Biochemist: What surface of the target, a tautomerase family protein, does this nanobody cover?

Target: MPVVRISIRKDLKRETKLAISDAVHRALVEEFKIPDADFWHIIDEVEPGNIIFPKEYLGVQHGENLTIVNICAAAGRTPEIKRNLFKAIHRYATANQTEVPGNDICVFLQENNGLTDYSWGNGEVQLPPHLLAKLKEMEAAK

Starting nanobody: QVQLQESGGGLVQAGGSLRLSCAASGNLSSISRVGWYRQAPGKEREFVAAIYSDGDARYADSVKGRFTISRDNAKNTVYLQMNSLKPEDTAVYYCASGLQVYWGQGTQVTVSS

Predicted structure:
């Protein structure tokens, strides 16, 4: 169920963009234990100059190929699991392309309740069976 | 753009073996992930196996221990070795690059009882 948005310079190689997309999914499967078939990726190709960021931020030096990865996922994972996700994204993305160095891969995690915060179409909330049981528990506690 | 072409499908008896090939028209070494998927009549496509550029492989539970995915970058080919085939494995098999971005044409596998 995670939704991934990758904002990346348009003029980078398509293979670079796909390699970063693959790395994020691989890290999510490995660390967040999502199914292999559960991927929702948007690759936003941004004109050079339209990703605007500080050259240095909190001790991190940024270059021209800065890439932003936004991940919308259900809450409830520990800080350790989230840190391992960031490390895995860094490891897999830097292993499979060279245009975006690891100091230019920024990852932001946006959490929701994972139950009522998704609509997969038709103006409705759809849930897999195991999450439906969790929603019933949450509604009973109301 | 990499194009993918499946081959190696056919008719095989239950308990038999078959090896599928996914030939890439471009440089396979530049593809971080290649996956195999299958679709039986009246069903949705389902995940079978995937292989990453570092050789790490993933399998659907229904095929673990029977199927082996492998990657030969020198031949620009990904293989799916299918052993101990069952009638339930009957489907059109597709290879795909990335997260299902580029698809092959498909190859039919038919397992008779």
């Amino acid at each position: 169920m995670p939704v991934v948005r990758i904002s990346i310079r348009k003029d980078l190689k398509r293979e670079t963009k796909l390699a970063i997309s693959d790395a994020v999914h691989r890290a999510l499967v490995e660390e967040f234990k999502i199914p292999d078939a559960d991927f929702w990726h948007i690759i936003d190709e941004v004109e050079p100059g339209n990703i605007i960021f500080p050259k240095e931020y909190l001790g991190v030096q940024h270059g021209e190929n800065l890439t932003i990865v936004n991940i919308c996922a259900a809450a409830g994972r520990t800080p350790e699991i989230k840190r391992n996700l960031f490390k895995a994204i860094h490891r897999y993305a830097t292993a499979n392309q060279t245009e975006v160095p690891g100091n230019d891969i920024c990852v932001f995690l946006q959490e929701n309740n994972g139950l009522t915060d998704y609509s997969w179409g038709n103006g409705e909330v759809q849930l897999p069976p195991h999450l439906l049981a969790k929603l019933k528990e949450m509604e009973a506690a109301k | 753009q990499v194009q993918l072409q499946e081959s190696g499908g056919g008719l095989v008896q239950a308990g038999g073996s078959l090896r599928l090939s996914c030939a890439a028209s471009g440089n396979l070494s530049s593809i971080s992930r290649v996956g195999w998927y299958r679709q039986a009549p009246g069903k949705e496509r389902e995940f079978v196996a995937a292989i990453y550029s570092d050789g790490d492989a993933r399998y659907a539970d229904s095929v673990k221990g029977r199927f082996t995915i492998s990657r030969d970058n020198a031949k620009n080919t990904v293989y799916l070795q299918m052993n101990s085939l069952k009638p339930e494995d009957t489907a059109v098999y597709y290879c795909a690059s990335g997260l299902q971005v580029y698809w092959g044409q498909g190859t039919q596998v038919t397992v008779s009882s």

Structural biologist: Mostly a helix running through Asp22 and Arg26, plus a loop carrying Asp36 and Phe39, strand residue His41 and helical Asn96. Numbering is sequential along each chain, not an antibody scheme. No binder here has been made or tested; structures and binding effects alike are predictions. Each mutant is built on and compared with the reference, the best design so far.

Biochemist: Should I expect tyrosine 102 to tryptophan, in CDR3, to leave binding intact or change it?

Structural biologist: Leave it intact, by prediction. Tyr102 only grazes the target's Arg14 and Leu18, and tryptophan makes no lasting contact, so little seems at stake.

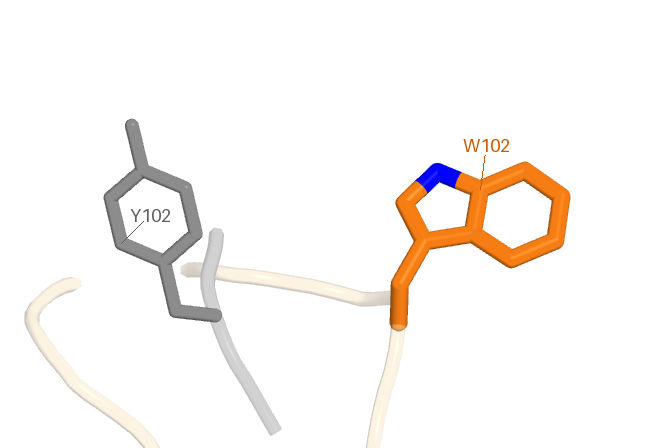
Tyrosine 102 to tryptophan, old binder overlaid on the new pose, with the old side chain gray, the new orange, and no target residue (blue elsewhere) close enough to draw. Throughout, dashed lines are the polar contacts of just the one model drawn; some don't hold up in repeat predictions, and the text doesn't count them.

Biochemist: How's binding affected by aspartate 54 to phenylalanine, in CDR2?

Structural biologist: Very negatively, in the prediction. Asp54 forms a salt bridge with the target's Arg26, which an uncharged ring cannot replace. The mutant has no reliable docking, so that explanation is an inference.

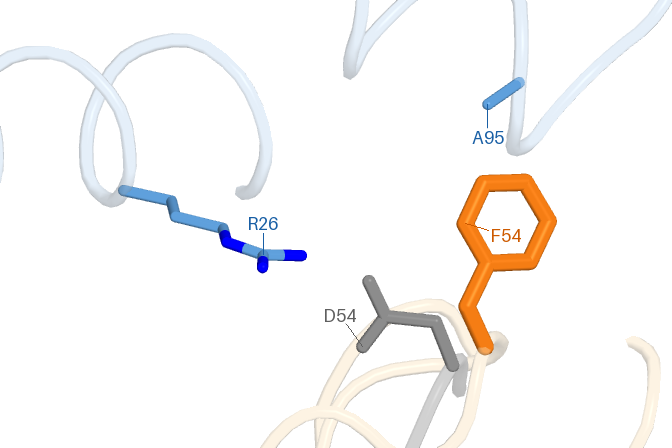
Aspartate 54 to phenylalanine, with target Arg26 and Ala95.

Biochemist: Serine 32 to tyrosine with arginine 33 to glycine, in CDR1: good idea or bad?

Structural biologist: Bad; predicted binding collapses. Ser32 hydrogen-bonds to the target's Asp22 and touches Asn96, while Arg33 skims Asp22 and Asp36. The mutant finds no convincing fit. Tyrosine may crowd the helix, or glycine loosen the loop; I can't separate them.

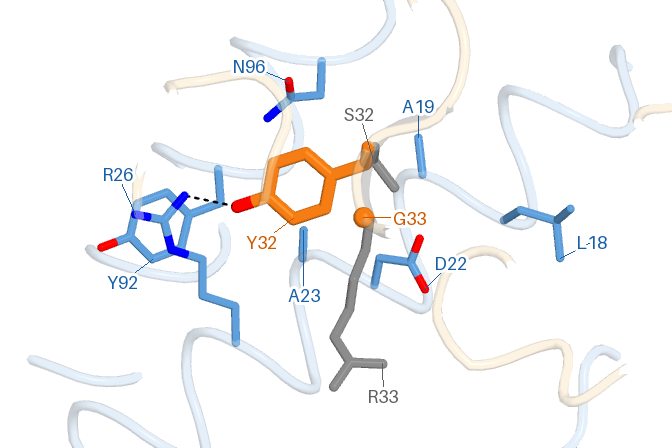
Serine 32 to tyrosine and arginine 33 to glycine, with target Ala19, Asp22 and Asn96.

Biochemist: Should I expect leucine 99 to tyrosine, in CDR3, to change binding?

Structural biologist: Yes, much for the worse, as modelled. Leu99 nestles against the target's His25, Phe39 and His41, whereas tyrosine yields no dependable complex. Those rings probably suit leucine's size and nonpolar shape.

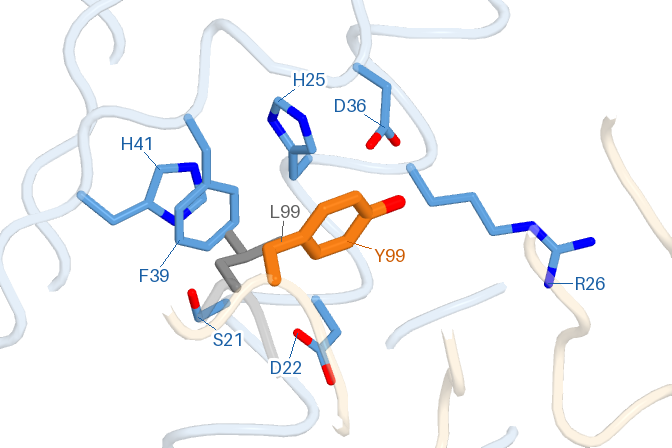
Leucine 99 to tyrosine, with target His25, Phe39 and His41.

Biochemist: What does arginine 33 to lysine do to binding?

Structural biologist: Predicted binding falls sharply, with no trustworthy placement. Lysine keeps the charge, and Arg33 only brushes the target's Asp22 and Asp36, so the contacts don't explain this.

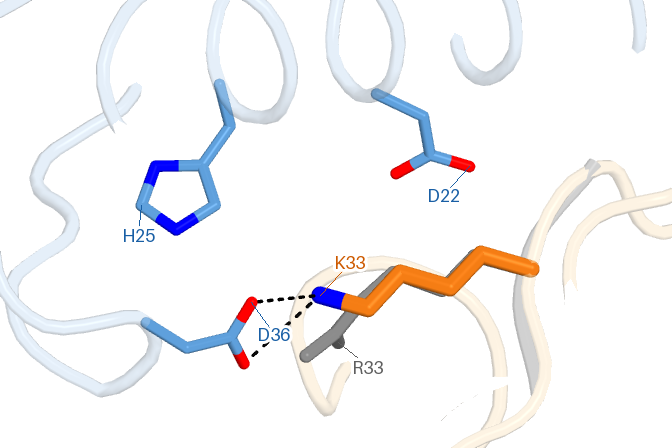
Arginine 33 to lysine, with target Asp22, His25 and Asp36.

Biochemist: Serine 53 to leucine, in CDR2: good or bad for binding?

Structural biologist: Neither; computed binding holds steady. Ser53 hydrogen-bonds to the target's Asn96, and leucine keeps a link through a backbone hydrogen bond. The binder's Asp54 also gains hydrogen bonds to Asn96, and its Arg33 a salt bridge to target Asp36, without net benefit.

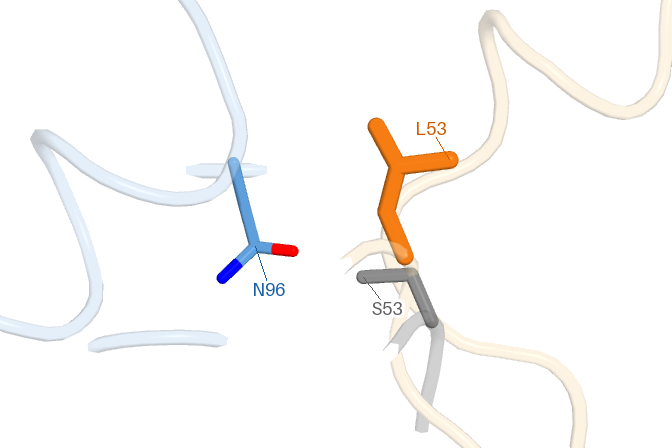
Serine 53 to leucine, with target Asn96.

Biochemist: Would leucine 99 to asparagine with glutamine 100 to leucine leave binding intact?

Structural biologist: No, it's predicted to be far worse. Leu99 lies against the target's His25, Phe39 and His41, and Gln100 against Phe39; the mutant has no credible docking. Polar asparagine may suit those rings poorly, though either substitution could be responsible.

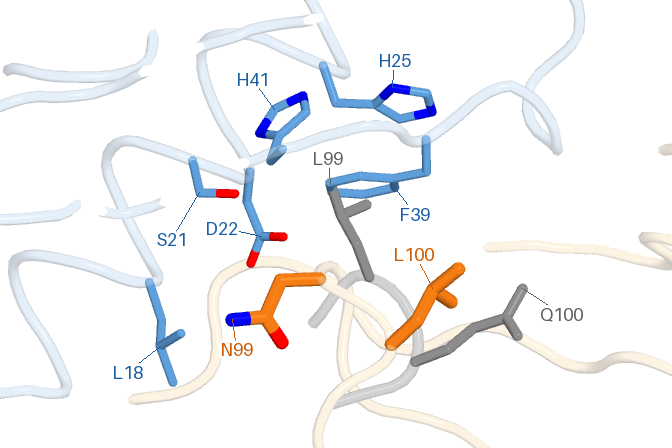
Leucine 99 to asparagine and glutamine 100 to leucine, with target His25, Phe39 and His41.

Biochemist: How's binding affected by serine 53 to tyrosine?

Structural biologist: It isn't, really, in the model. Serine's hydrogen bond to target Asn96 gives way to tyrosine resting on Ala95 and Asn96, and the binder's Arg33 again pairs with target Asp36. This position seems to have room for varied side chains. The starting design remains the reference.

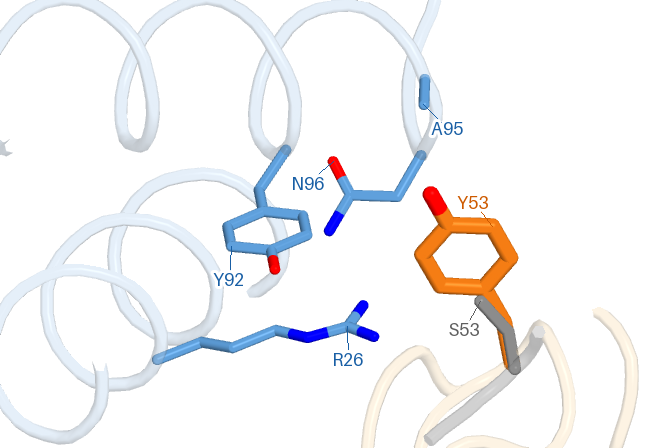
Serine 53 to tyrosine, with target Ala95 and Asn96.

Biochemist: Arginine 58 to tyrosine, in CDR2, with tyrosine 102 to serine: good idea or bad?

Structural biologist: Good; predicted affinity rises. Arg58 touches and forms a salt bridge with the target's Asp36. Tyr58 instead hydrogen-bonds to Arg26 and Glu30 and leans on Glu30; its hydroxyl can both donate and accept, suiting that mixed-charge patch. Ser102 loses tyrosine's faint target contacts. The new bonds are a plausible cause, but neither substitution is isolated. Both enter the reference.

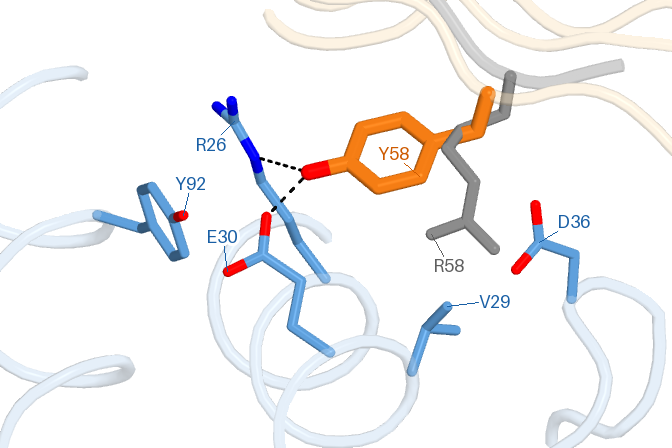
Arginine 58 to tyrosine, with target Arg26, Glu30 and Asp36.

Biochemist: Should I expect tyrosine 52 to tryptophan, in CDR2, to change binding?

Structural biologist: Yes, expect it to be far worse. Tyr52 lies against the target's Arg26, a common partner for aromatic rings, yet tryptophan gives no reliable fit. Tyrosine's particular shape or hydroxyl may matter.

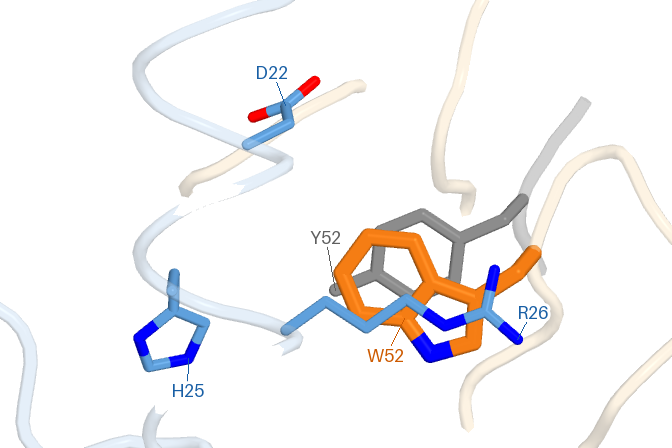
Tyrosine 52 to tryptophan, with target Asp22, His25 and Arg26.

Biochemist: How does binding respond to serine 32 to aspartate?

Structural biologist: Negatively, by prediction. In the reference, Ser32 touches the target's Ala19 and Asp22 and hydrogen-bonds to Asp22. Aspartate contacts and hydrogen-bonds to Asn96 instead, but puts a negative charge beside Asp22. Repulsion probably outweighs the new bond.

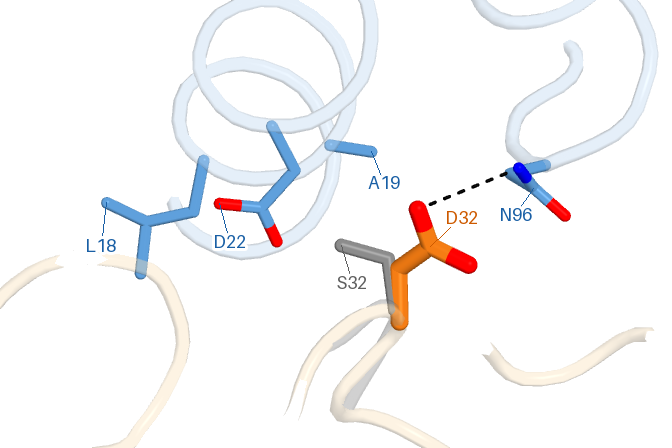
Serine 32 to aspartate, with target Ala19, Asp22 and Asn96.

Biochemist: Glycine 98 to histidine, in CDR3: good or bad for binding?

Structural biologist: Good; modelled affinity rises. Gly98 scarcely reaches the target's Asp22. Histidine hydrogen-bonds to Glu15 and Asp22 and sits against Leu18 and Asp22, apparently filling unused space with a ring whose nitrogens suit carboxylates. The binder's Arg33 also gains a backbone hydrogen bond to Asp22, and its Tyr52 now touches that residue. This becomes the reference.

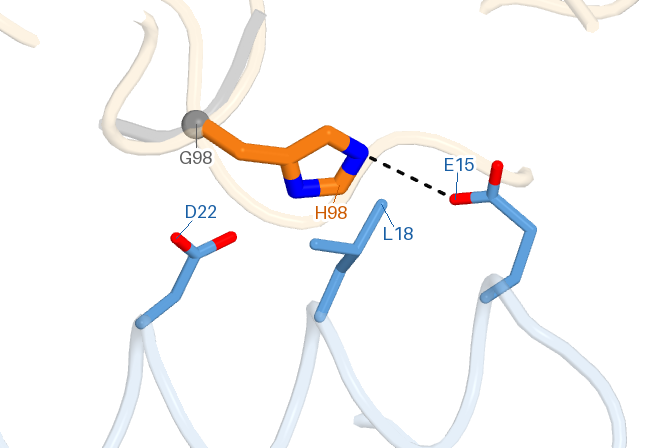
Glycine 98 to histidine, with target Glu15, Leu18 and Asp22.

Biochemist: Would aspartate 56 to serine, in CDR2, with histidine 98 to proline leave binding intact?

Structural biologist: No, predicted binding is far worse, with no convincing complex. Serine cannot keep Asp56's salt bridge to target Arg26. Proline cannot make His98's hydrogen bonds to target Glu15 and Asp22, and it constrains the backbone. This mutant alone can't apportion the loss.

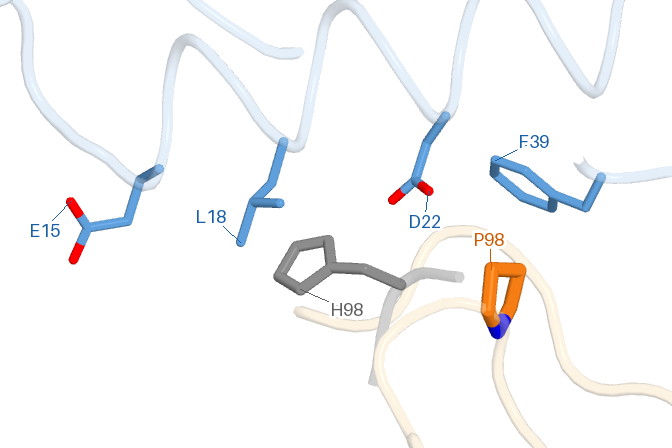
Histidine 98 to proline, with target Glu15, Leu18 and Asp22.

Biochemist: How's binding affected by tyrosine 52 to glutamate with tyrosine 58 to isoleucine?

Structural biologist: Very negatively, as computed. Tyr52 rests on the target's Asp22 and Arg26, while Tyr58 touches and hydrogen-bonds to Arg26 and Glu30. The mutant has no dependable placement. Glutamate might repel Asp22, and isoleucine lacks a hydroxyl; either could matter.

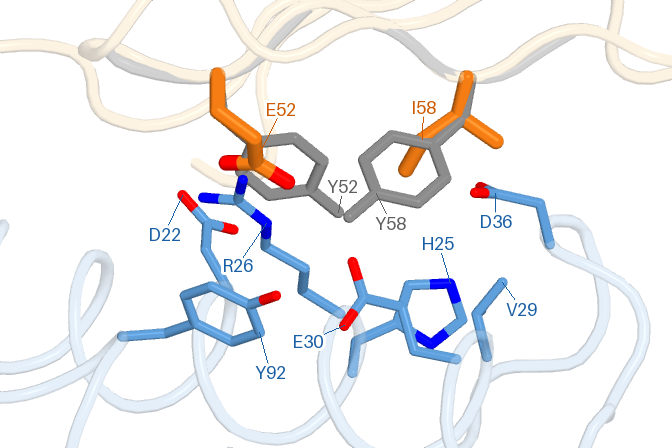
Tyrosine 52 to glutamate and tyrosine 58 to isoleucine, overlaid on the earlier pose, with target Asp22, Arg26 and Glu30.

Biochemist: Serine 30 to aspartate, in CDR1, with tyrosine 52 to valine: good idea or bad?

Structural biologist: Bad; predicted binding drops steeply, and the docking is uncertain. Ser30 grazes the target's Glu15, which aspartate could repel. Valine may be too short to replace Tyr52 against Asp22 and Arg26. Their effects aren't separable.

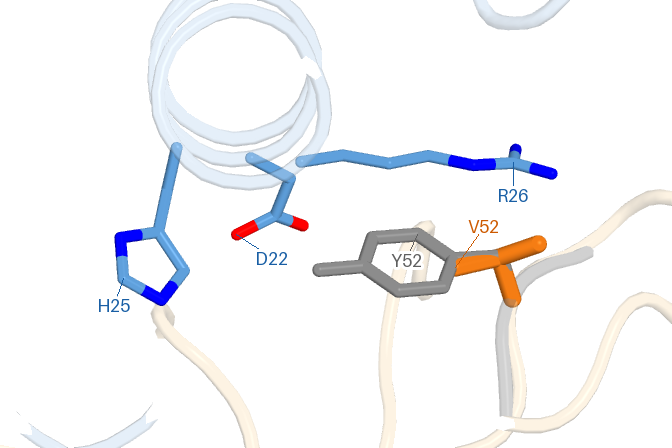
Tyrosine 52 to valine, overlaid on the earlier pose, with target Asp22, His25 and Arg26.

Biochemist: Should I expect leucine 99 to threonine to change binding?

Structural biologist: Yes, much for the worse, with no credible fit predicted. Threonine is shorter and more polar, and probably can't reproduce leucine's packing against target His25, Phe39 and His41. With larger tyrosine also faring poorly, both shape and hydrophobicity seem important.

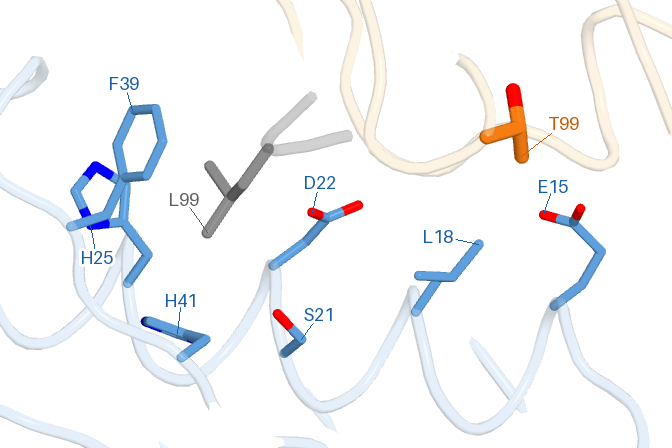
Leucine 99 to threonine, overlaid on the earlier pose, with target His25, Phe39 and His41.

Biochemist: How's binding affected by aspartate 56 to serine alone?

Structural biologist: Hardly at all, by prediction, so the reference stays. The salt bridge to target Arg26 becomes a hydrogen bond, which apparently suffices. That points to proline 98 as the main problem in the earlier pair.

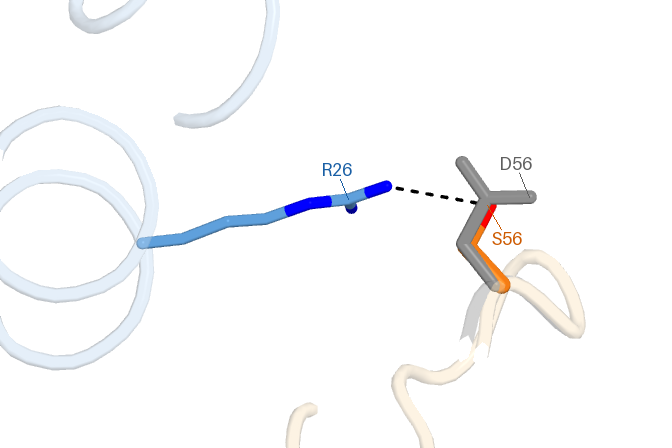
Aspartate 56 to serine, with target Arg26.

Biochemist: Which design is best overall?

Structural biologist: The one carrying arginine 58 to tyrosine, glycine 98 to histidine and tyrosine 102 to serine. Its interface is modelled with confidence, and its predicted binding is far better than the starting nanobody's.

Final nanobody: QVQLQESGGGLVQAGGSLRLSCAASGNLSSISRVGWYRQAPGKEREFVAAIYSDGDAYYADSVKGRFTISRDNAKNTVYLQMNSLKPEDTAVYYCASHLQVSWGQGTQVTVSS

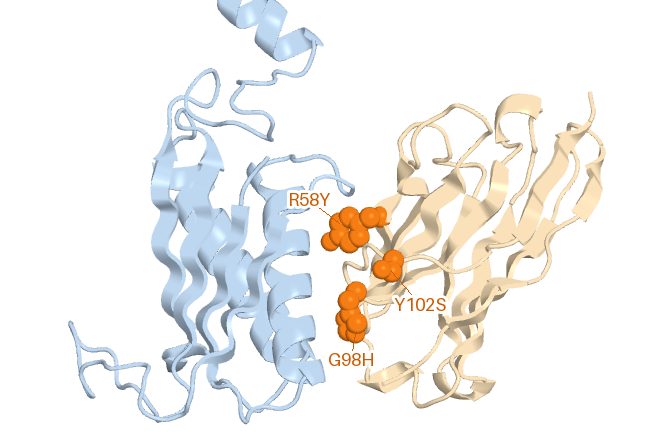
The whole final complex, target pale blue and binder pale orange, with side chains that differ from the start as orange spheres.

Biochemist: So what does this target want from a binder?

Structural biologist: The predictions favor surrounding its Asp22 and Arg26. Near Asp22, they favor the binder's small, neutral Ser32, its Arg33, which also bridges to target Asp36, and His98, which reaches target Glu15 and Leu18. Around Arg26, they favor Tyr52's ring, Asp54's negative charge and a polar partner at binder position 56; Tyr58 links Arg26 to Glu30, though its benefit is seen only alongside Ser102. The target's His25, Phe39 and His41 seem to need leucine at 99. Binder positions 53 and 102 look tolerant. The predictions argue against negative charge at 32, lysine at 33, phenylalanine at 54, probably proline at 98, and replacing Tyr52 or Leu99.